Client: The target is the [ribosomal protein bS18]-alanine N-acetyltransferase from Pseudidiomarina, or possibly one domain of it. The site spans a helical stretch, several strands and nearby loops.

Target sequence: MTSTLSISPLDWTPAVSKVEASAAALPWSEMNLRSCFEADYQNFGIWSQDARELYAFILVHQPLADEWTIMNIAVAPQAQRQGYAEALVRHVLAKAARQPAKVFLEVRSSNNAARKLYQKVGFQEIGLRKNYYPTLSDTKEDAIVMLWHKPTEI

Starting minibinder, 89 residues: MTLLELYEILKKRKLSPEIIEIALEIVLELIKKYASEHPGNSFLANHWMRVMKREVKRVAEKTDDPEEVAERKKRILLRYLRFFLRQIQ

Co-folded model of the target and the binder:
Amino acid sequence: MTSTLSISPLDWTPAVSKVEASAAALPWSEMNLRSCFEADYQNFGIWSQDARELYAFILVHQPLADEWTIMNIAVAPQAQRQGYAEALVRHVLAKAARQPAKVFLEVRSSNNAARKLYQKVGFQEIGLRKNYYPTLSDTKEDAIVMLWHKPTEI
Amino acid sequence: MTLLELYEILKKRKLSPEIIEIALEIVLELIKKYASEHPGNSFLANHWMRVMKREVKRVAEKTDDPEEVAERKKRILLRYLRFFLRQIQ
């Protein structure tokens, strides 16, 4: 059970760029990552036991109390397949569930593992953006738009 | 006209609703151009546009006082323009 993981608020650190660069085929620039460390963001990380290495992060934009967007998630290669991405997403959804919030995200159509993870935690695919993400072959890839909302009590 | 000059113009205390709408279109077009010139940033640029449009739409749902609408839209514009200026450094 991943509930023993230490998820903590994350302030900007160059380690964010390091994790992003190690985890993504087309990483965000440092400038784009830093743009998510503003007042209307809630960001979280998972650190090594000695707090010297950032293993994973999630960047969440909350410009409106009831509409949140997961902007980016990354897990360093050495920390992958240990449930860290799921733990970070569930942490965010637990916070969103305390208020009438909807949580959006967009994911590459080819990223089946992430799509399955998001569906597992309660996201639904609600749309598609054609030719949205760049690829390594100078072409574009579709994005799947996904939505999570607080379960309705019956 | 530079982006900084546009920012300084928009900081004027009173702008007519017509000028605010023109400024909204200018900022949206600048973000679109930025996205086309930096394909790796298109997700963020599209996100900024969608959120800005959503915030602007909510102003009209909250009040129909034209001066209050214009002032609230101006605050949104200035915030997003400031973010954009930092991105192009």

Consultant: Every structure and binding outcome here is predicted, and none is measured. The binder meets the site mainly through its third and fourth helices. Each design makes replacements in the best binder so far, the parent.

Client: Up, down or flat: how does histidine in place of Phe43 affect predicted binding?

Consultant: Down. In the parent, this helix 3 ring rests against the target's Trp28, Tyr132 and Tyr133. Histidine is smaller and more polar, so probably suits that aromatic patch less, but the design cannot be placed reliably enough to read its contacts.

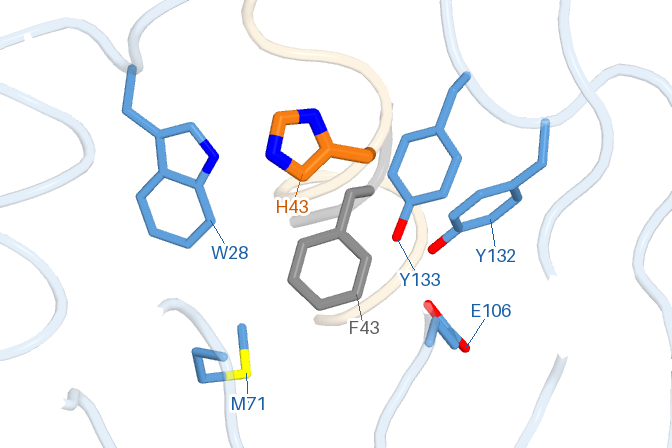
Histidine in place of Phe43 (old side chain gray, new orange), with target Trp28, Met71, Glu106, Tyr132 and Tyr133 in blue. Each close-up shows one of several predicted models, with close polar atoms joined by dashes; the discussion ignores those that don't recur across predictions.

Client: With tyrosine in place of Ser42 and phenylalanine in place of Arg50, is the design expected to bind less well than the parent?

Consultant: Yes, less well. On helix 3, Tyr42 makes fuller contact with target Tyr132, but Phe50 loses arginine's salt bridge to target Glu106 and hydrogen bond to Tyr132. That loss may outweigh the added packing, though either replacement could be responsible.

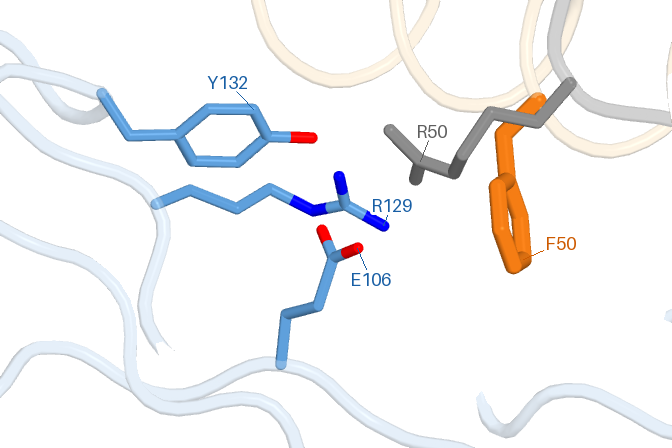
Phenylalanine in place of Arg50, with target Glu106, Arg129 and Tyr132.

Client: For asparagine in place of Arg86, which way does binding move?

Consultant: No real change is predicted, so the parent stays. This helix 4 position loses its salt bridge to target Glu38 and finds no lasting substitute, suggesting that the bridge is dispensable.

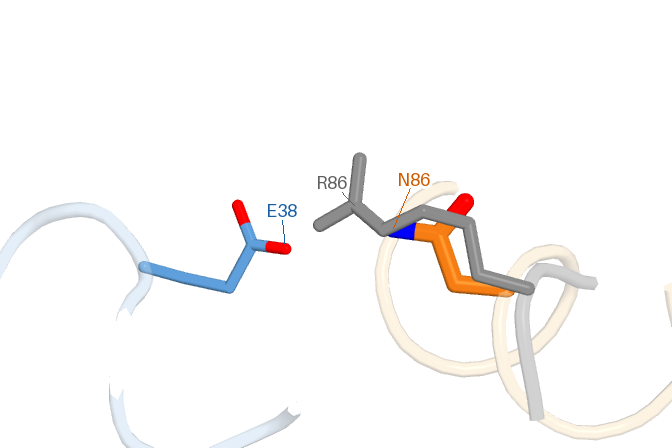
Asparagine in place of Arg86, with target Glu38.

Client: With isoleucine in place of Phe43 and serine in place of Arg54, is binding tightened or loosened?

Consultant: Greatly loosened, by the prediction. The design gives up the ring in the target's aromatic patch and the helix 3 charge that pairs with target Glu67. Its placement is uncertain, and the two effects cannot be separated.

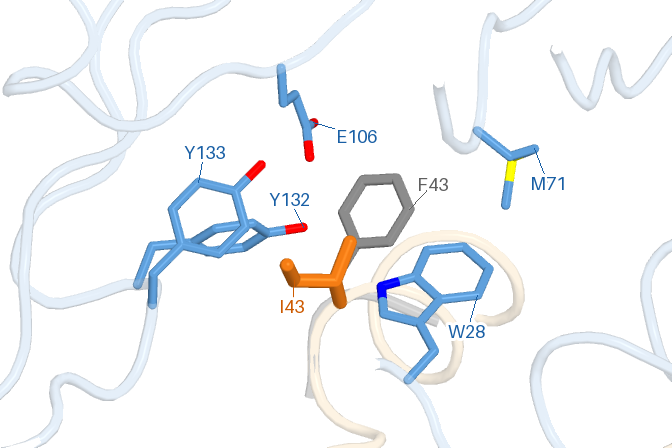
Isoleucine in place of Phe43, laid onto the parent's pose, with target Trp28, Met71, Glu106, Tyr132 and Tyr133.

Client: Does asparagine in place of Trp48 send predicted binding up, down or nowhere?

Consultant: Up, and this becomes the parent. On helix 3, tryptophan only grazes target Ser35, and asparagine only grazes target His61. Binder Gln87 also loses its packing against target Met31, so the contacts don't explain the gain.

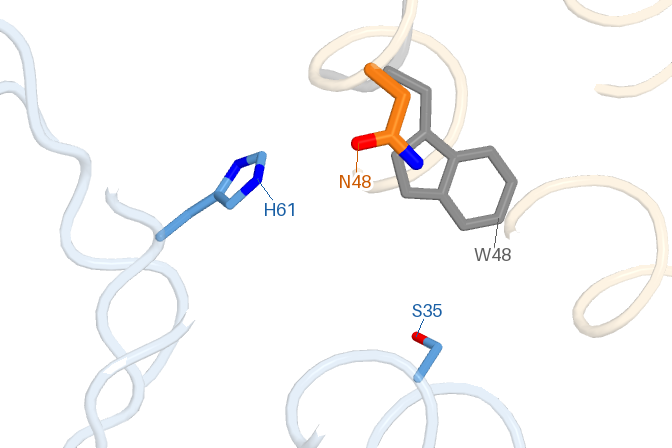
Asparagine in place of Trp48, with target Ser35 and His61.

Client: Is binding predicted to be weaker with tyrosine in place of Arg58?

Consultant: Yes, weaker. Either side chain reaches from helix 3 to target Leu64, but only arginine forms salt bridges with target Asp66 and Glu67. That acidic edge seems to favor a positive charge here.

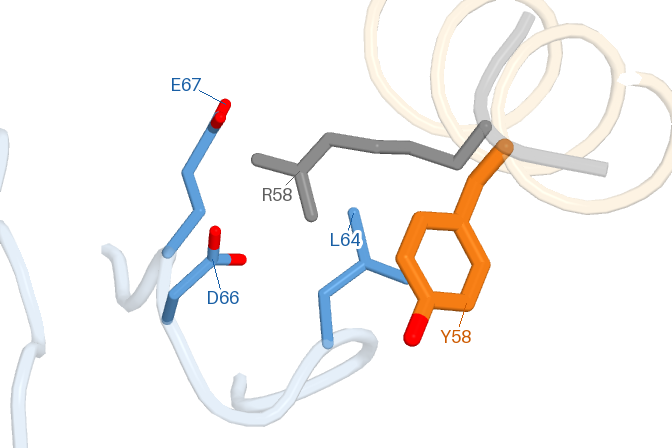
Tyrosine in place of Arg58, with target Leu64, Asp66 and Glu67.

Client: What direction does binding take with tryptophan in place of Leu44 and histidine in place of Arg79?

Consultant: Steeply downward, in the model. On helix 3, Trp44 keeps leucine's contacts with target Trp28 and Asn32 and adds a hydrogen bond to Ser35. On helix 4, His79 loses the salt bridge to target Asp40. Added bulk, lost charge or both could be the cause.

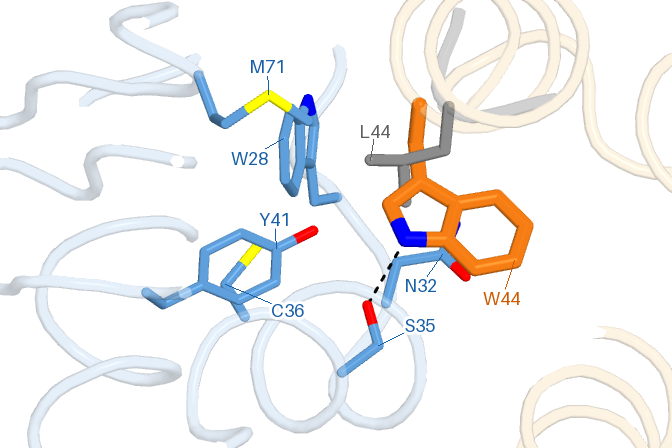
Tryptophan in place of Leu44, with target Trp28, Asn32, Ser35, Cys36, Tyr41 and Met71.

Client: Do methionine in place of Asn41 and glutamate in place of Gln89 tighten or loosen binding?

Consultant: They are predicted to loosen it. Both sit in binder loops. Methionine still touches target Asn32 but lacks asparagine's hydrogen bond to it, while Glu89 keeps little of glutamine's contact with target Met31. Either loss could matter.

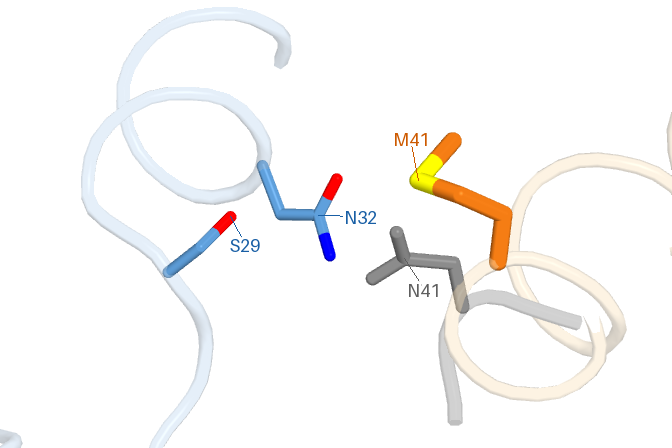
Methionine in place of Asn41, with target Ser29 and Asn32.

Client: Up, down or flat for proline in place of Leu44?

Consultant: Up, as computed, and it is carried forward. Like leucine, proline lies against target Trp28 and Asn32. Binder Asn41 gains a backbone hydrogen bond to Asn32, and binder Arg82 settles against target Glu38. Proline often fits near the start of a helix, and its rigidity may steady this end of helix 3.

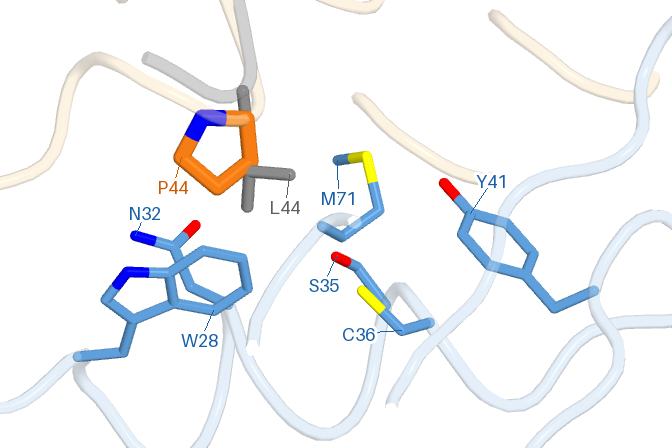
Proline in place of Leu44, with target Trp28, Asn32, Ser35, Cys36, Tyr41 and Met71.

Client: With alanine in place of Ser42, is the design expected to bind less well than this parent?

Consultant: Yes, far less well. This helix 3 serine has no persistent target contact, and alanine merely brushes target Tyr132. Elsewhere, binder Asn41 loses its backbone hydrogen bond to target Asn32, and packing against target Pro63 and Asp40 is reduced, so the effect may be indirect.

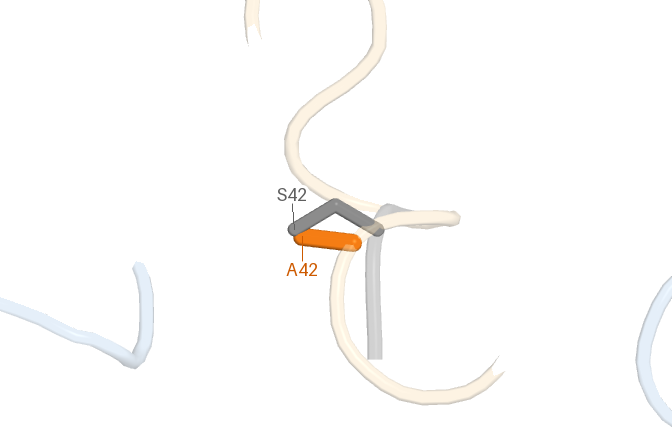
Alanine in place of Ser42, with no target residue near enough to draw.

Client: Which way does binding go with aspartate in place of Asn46 and isoleucine in place of Gln87?

Consultant: Upward: predicted binding improves, and both enter the parent. On helix 3, Asp46 keeps the contact with target Tyr132 and adds a hydrogen bond to it, as does the backbone of binder Phe43. On helix 4, position 87 only skims target Met31, Asn32 and Ser35, before and after. The new bonds are a plausible reason, but neither replacement is tested alone.

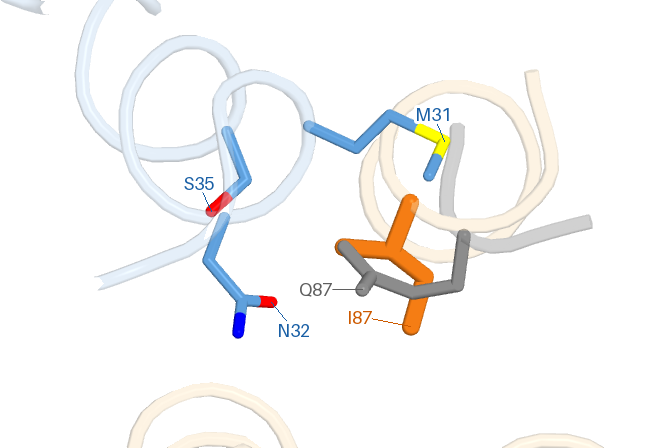
Isoleucine in place of Gln87, with target Met31, Asn32 and Ser35.

Client: Is binding tightened or loosened by tryptophan in place of Arg82?

Consultant: Much loosened, going by the model. Arginine extends from helix 4 to lie against target Glu38 in a salt bridge, whereas tryptophan holds no steady contact. A bulky neutral ring appears a poor substitute for that charge.

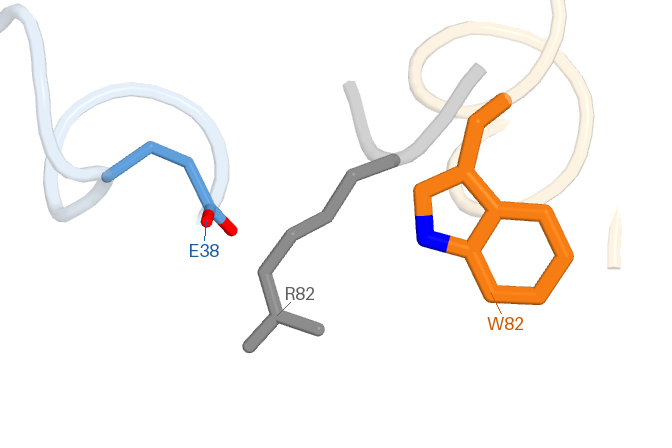
Tryptophan in place of Arg82, with target Glu38.

Client: On the current parent, is alanine in place of Ser42 up, down or flat?

Consultant: Flat, by the prediction, and it is not kept. Both residues just brush target Tyr132. The same replacement is very costly in the previous parent, so its effect depends on the surrounding sequence. Perhaps the added bonds to Tyr132 make this region more tolerant.

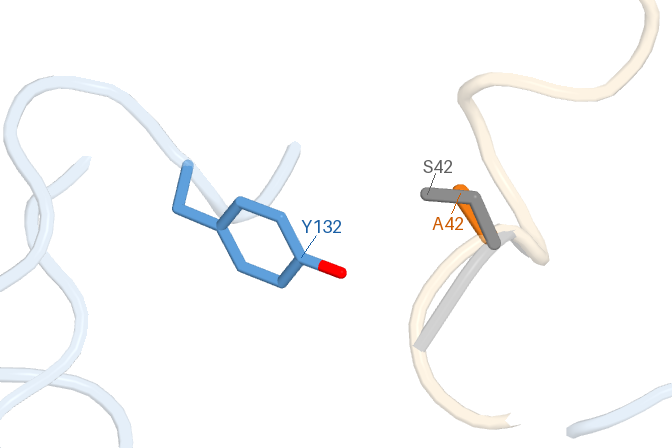
Alanine in place of Ser42, with target Tyr132.

Client: Does tyrosine in place of Arg50 weaken predicted binding?

Consultant: Yes, it does. Tyrosine loses the salt bridge to target Glu106 and finds no stable partner, while binder Phe43 loses its backbone hydrogen bond to target Tyr132. Arginine seems worth having despite the like charge of target Arg129 nearby, which also fits the earlier phenylalanine design.

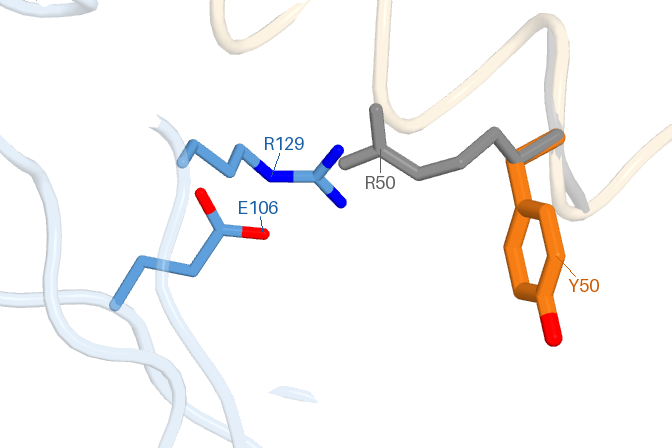
Tyrosine in place of Arg50, with target Glu106 and Arg129.

Client: In which direction does glutamine in place of Glu55 shift binding?

Consultant: Neither, as modelled, so the parent stands. On helix 3, glutamate rests against target Pro63 and Leu64. Glutamine keeps the Leu64 contact and hydrogen bonds to Pro63's backbone, but binder His47 loses its packing with target His61. These changes may cancel.

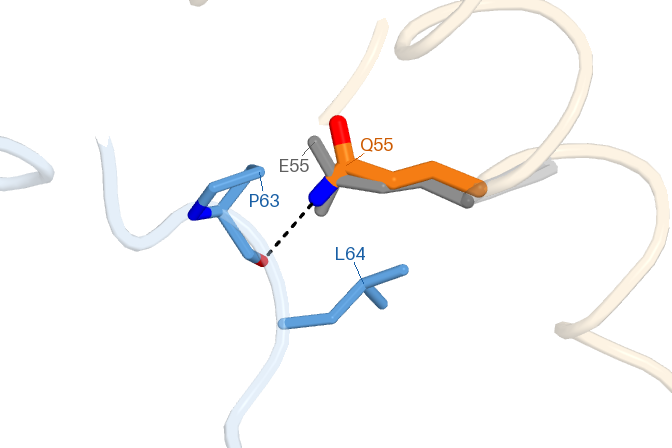
Glutamine in place of Glu55, with target Pro63 and Leu64.

Client: Tighter or looser with asparagine in place of Arg54?

Consultant: Seemingly neither, in the prediction, and arginine stays. Its packing against target Leu64 and Glu67 and its salt bridge to Glu67 give way to a hydrogen bond with that glutamate. A neutral polar partner may suffice here.

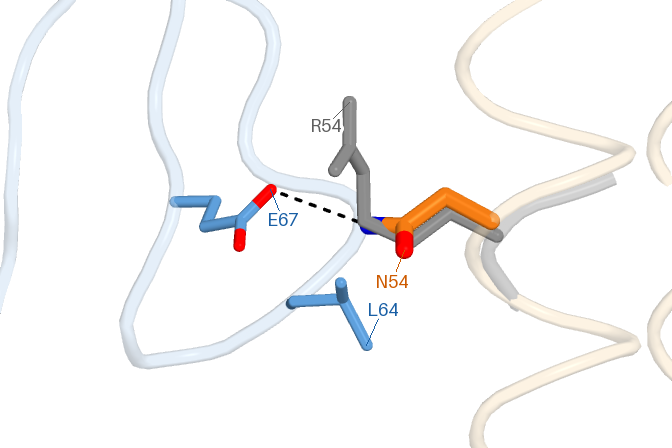
Asparagine in place of Arg54, with target Leu64 and Glu67.

Client: Is predicted binding up, down or flat with tryptophan in place of Tyr80?

Consultant: Far down. This helix 4 tyrosine lightly touches target His61 and Pro63, while tryptophan has no lasting contact. Binder Asn41 and Phe43 lose hydrogen bonds to target Asn32 and Tyr132, respectively, although new packing appears elsewhere. The larger ring may shift how the helices sit.

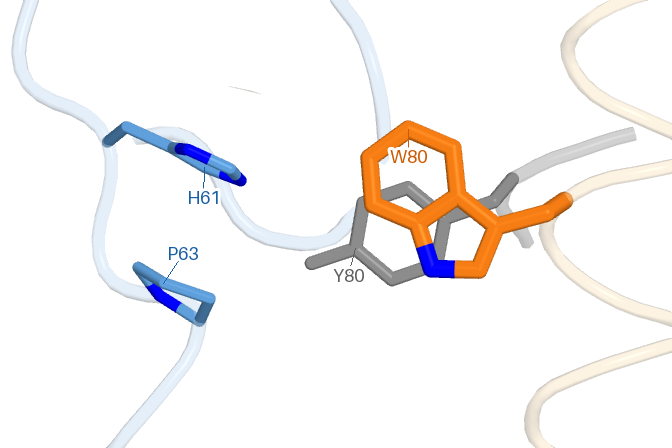
Tryptophan in place of Tyr80, with target His61 and Pro63.

Client: Which design is best overall?

Consultant: The one carrying Pro44, Asp46, Asn48 and Ile87. It is predicted to bind far better than the start, with a confidently modelled interface.

Its sequence: MTLLELYEILKKRKLSPEIIEIALEIVLELIKKYASEHPGNSFPADHNMRVMKREVKRVAEKTDDPEEVAERKKRILLRYLRFFLRIIQ

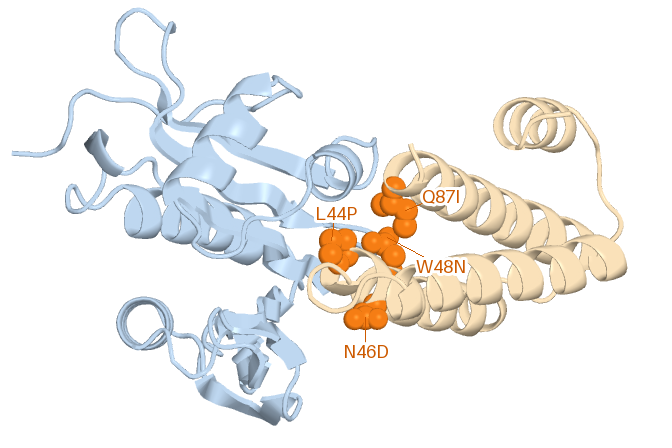
The final complex, with the target pale blue, the binder pale orange and side chains that differ from the start as orange spheres.

Client: What does this target want from a binder?

Consultant: The predictions favor an interface carried by helix 3. At one end, phenylalanine at 43 sits among target Trp28, Met71 and Tyr132, with compact proline at 44 and hydrogen bonding side chains at 41 and 46 for target Asn32 and Tyr132. In the middle, binder His47 meets target His61, Thr69 and Met71, and binder Val51 meets target Pro63, though neither position is varied. At 48, asparagine is favored over tryptophan.

They also favor arginines at binder positions 50, 58 and 82, facing target Glu106, Asp66 and Glu38. Positions 54, 55 and 86 each tolerate a neutral amide. The things to avoid are aromatic rings in place of those favored arginines, loss of binder Phe43, and tryptophan at 80 or possibly 44. Binder Ser42 is safest kept, since even a residue with little target contact can matter greatly to predicted binding.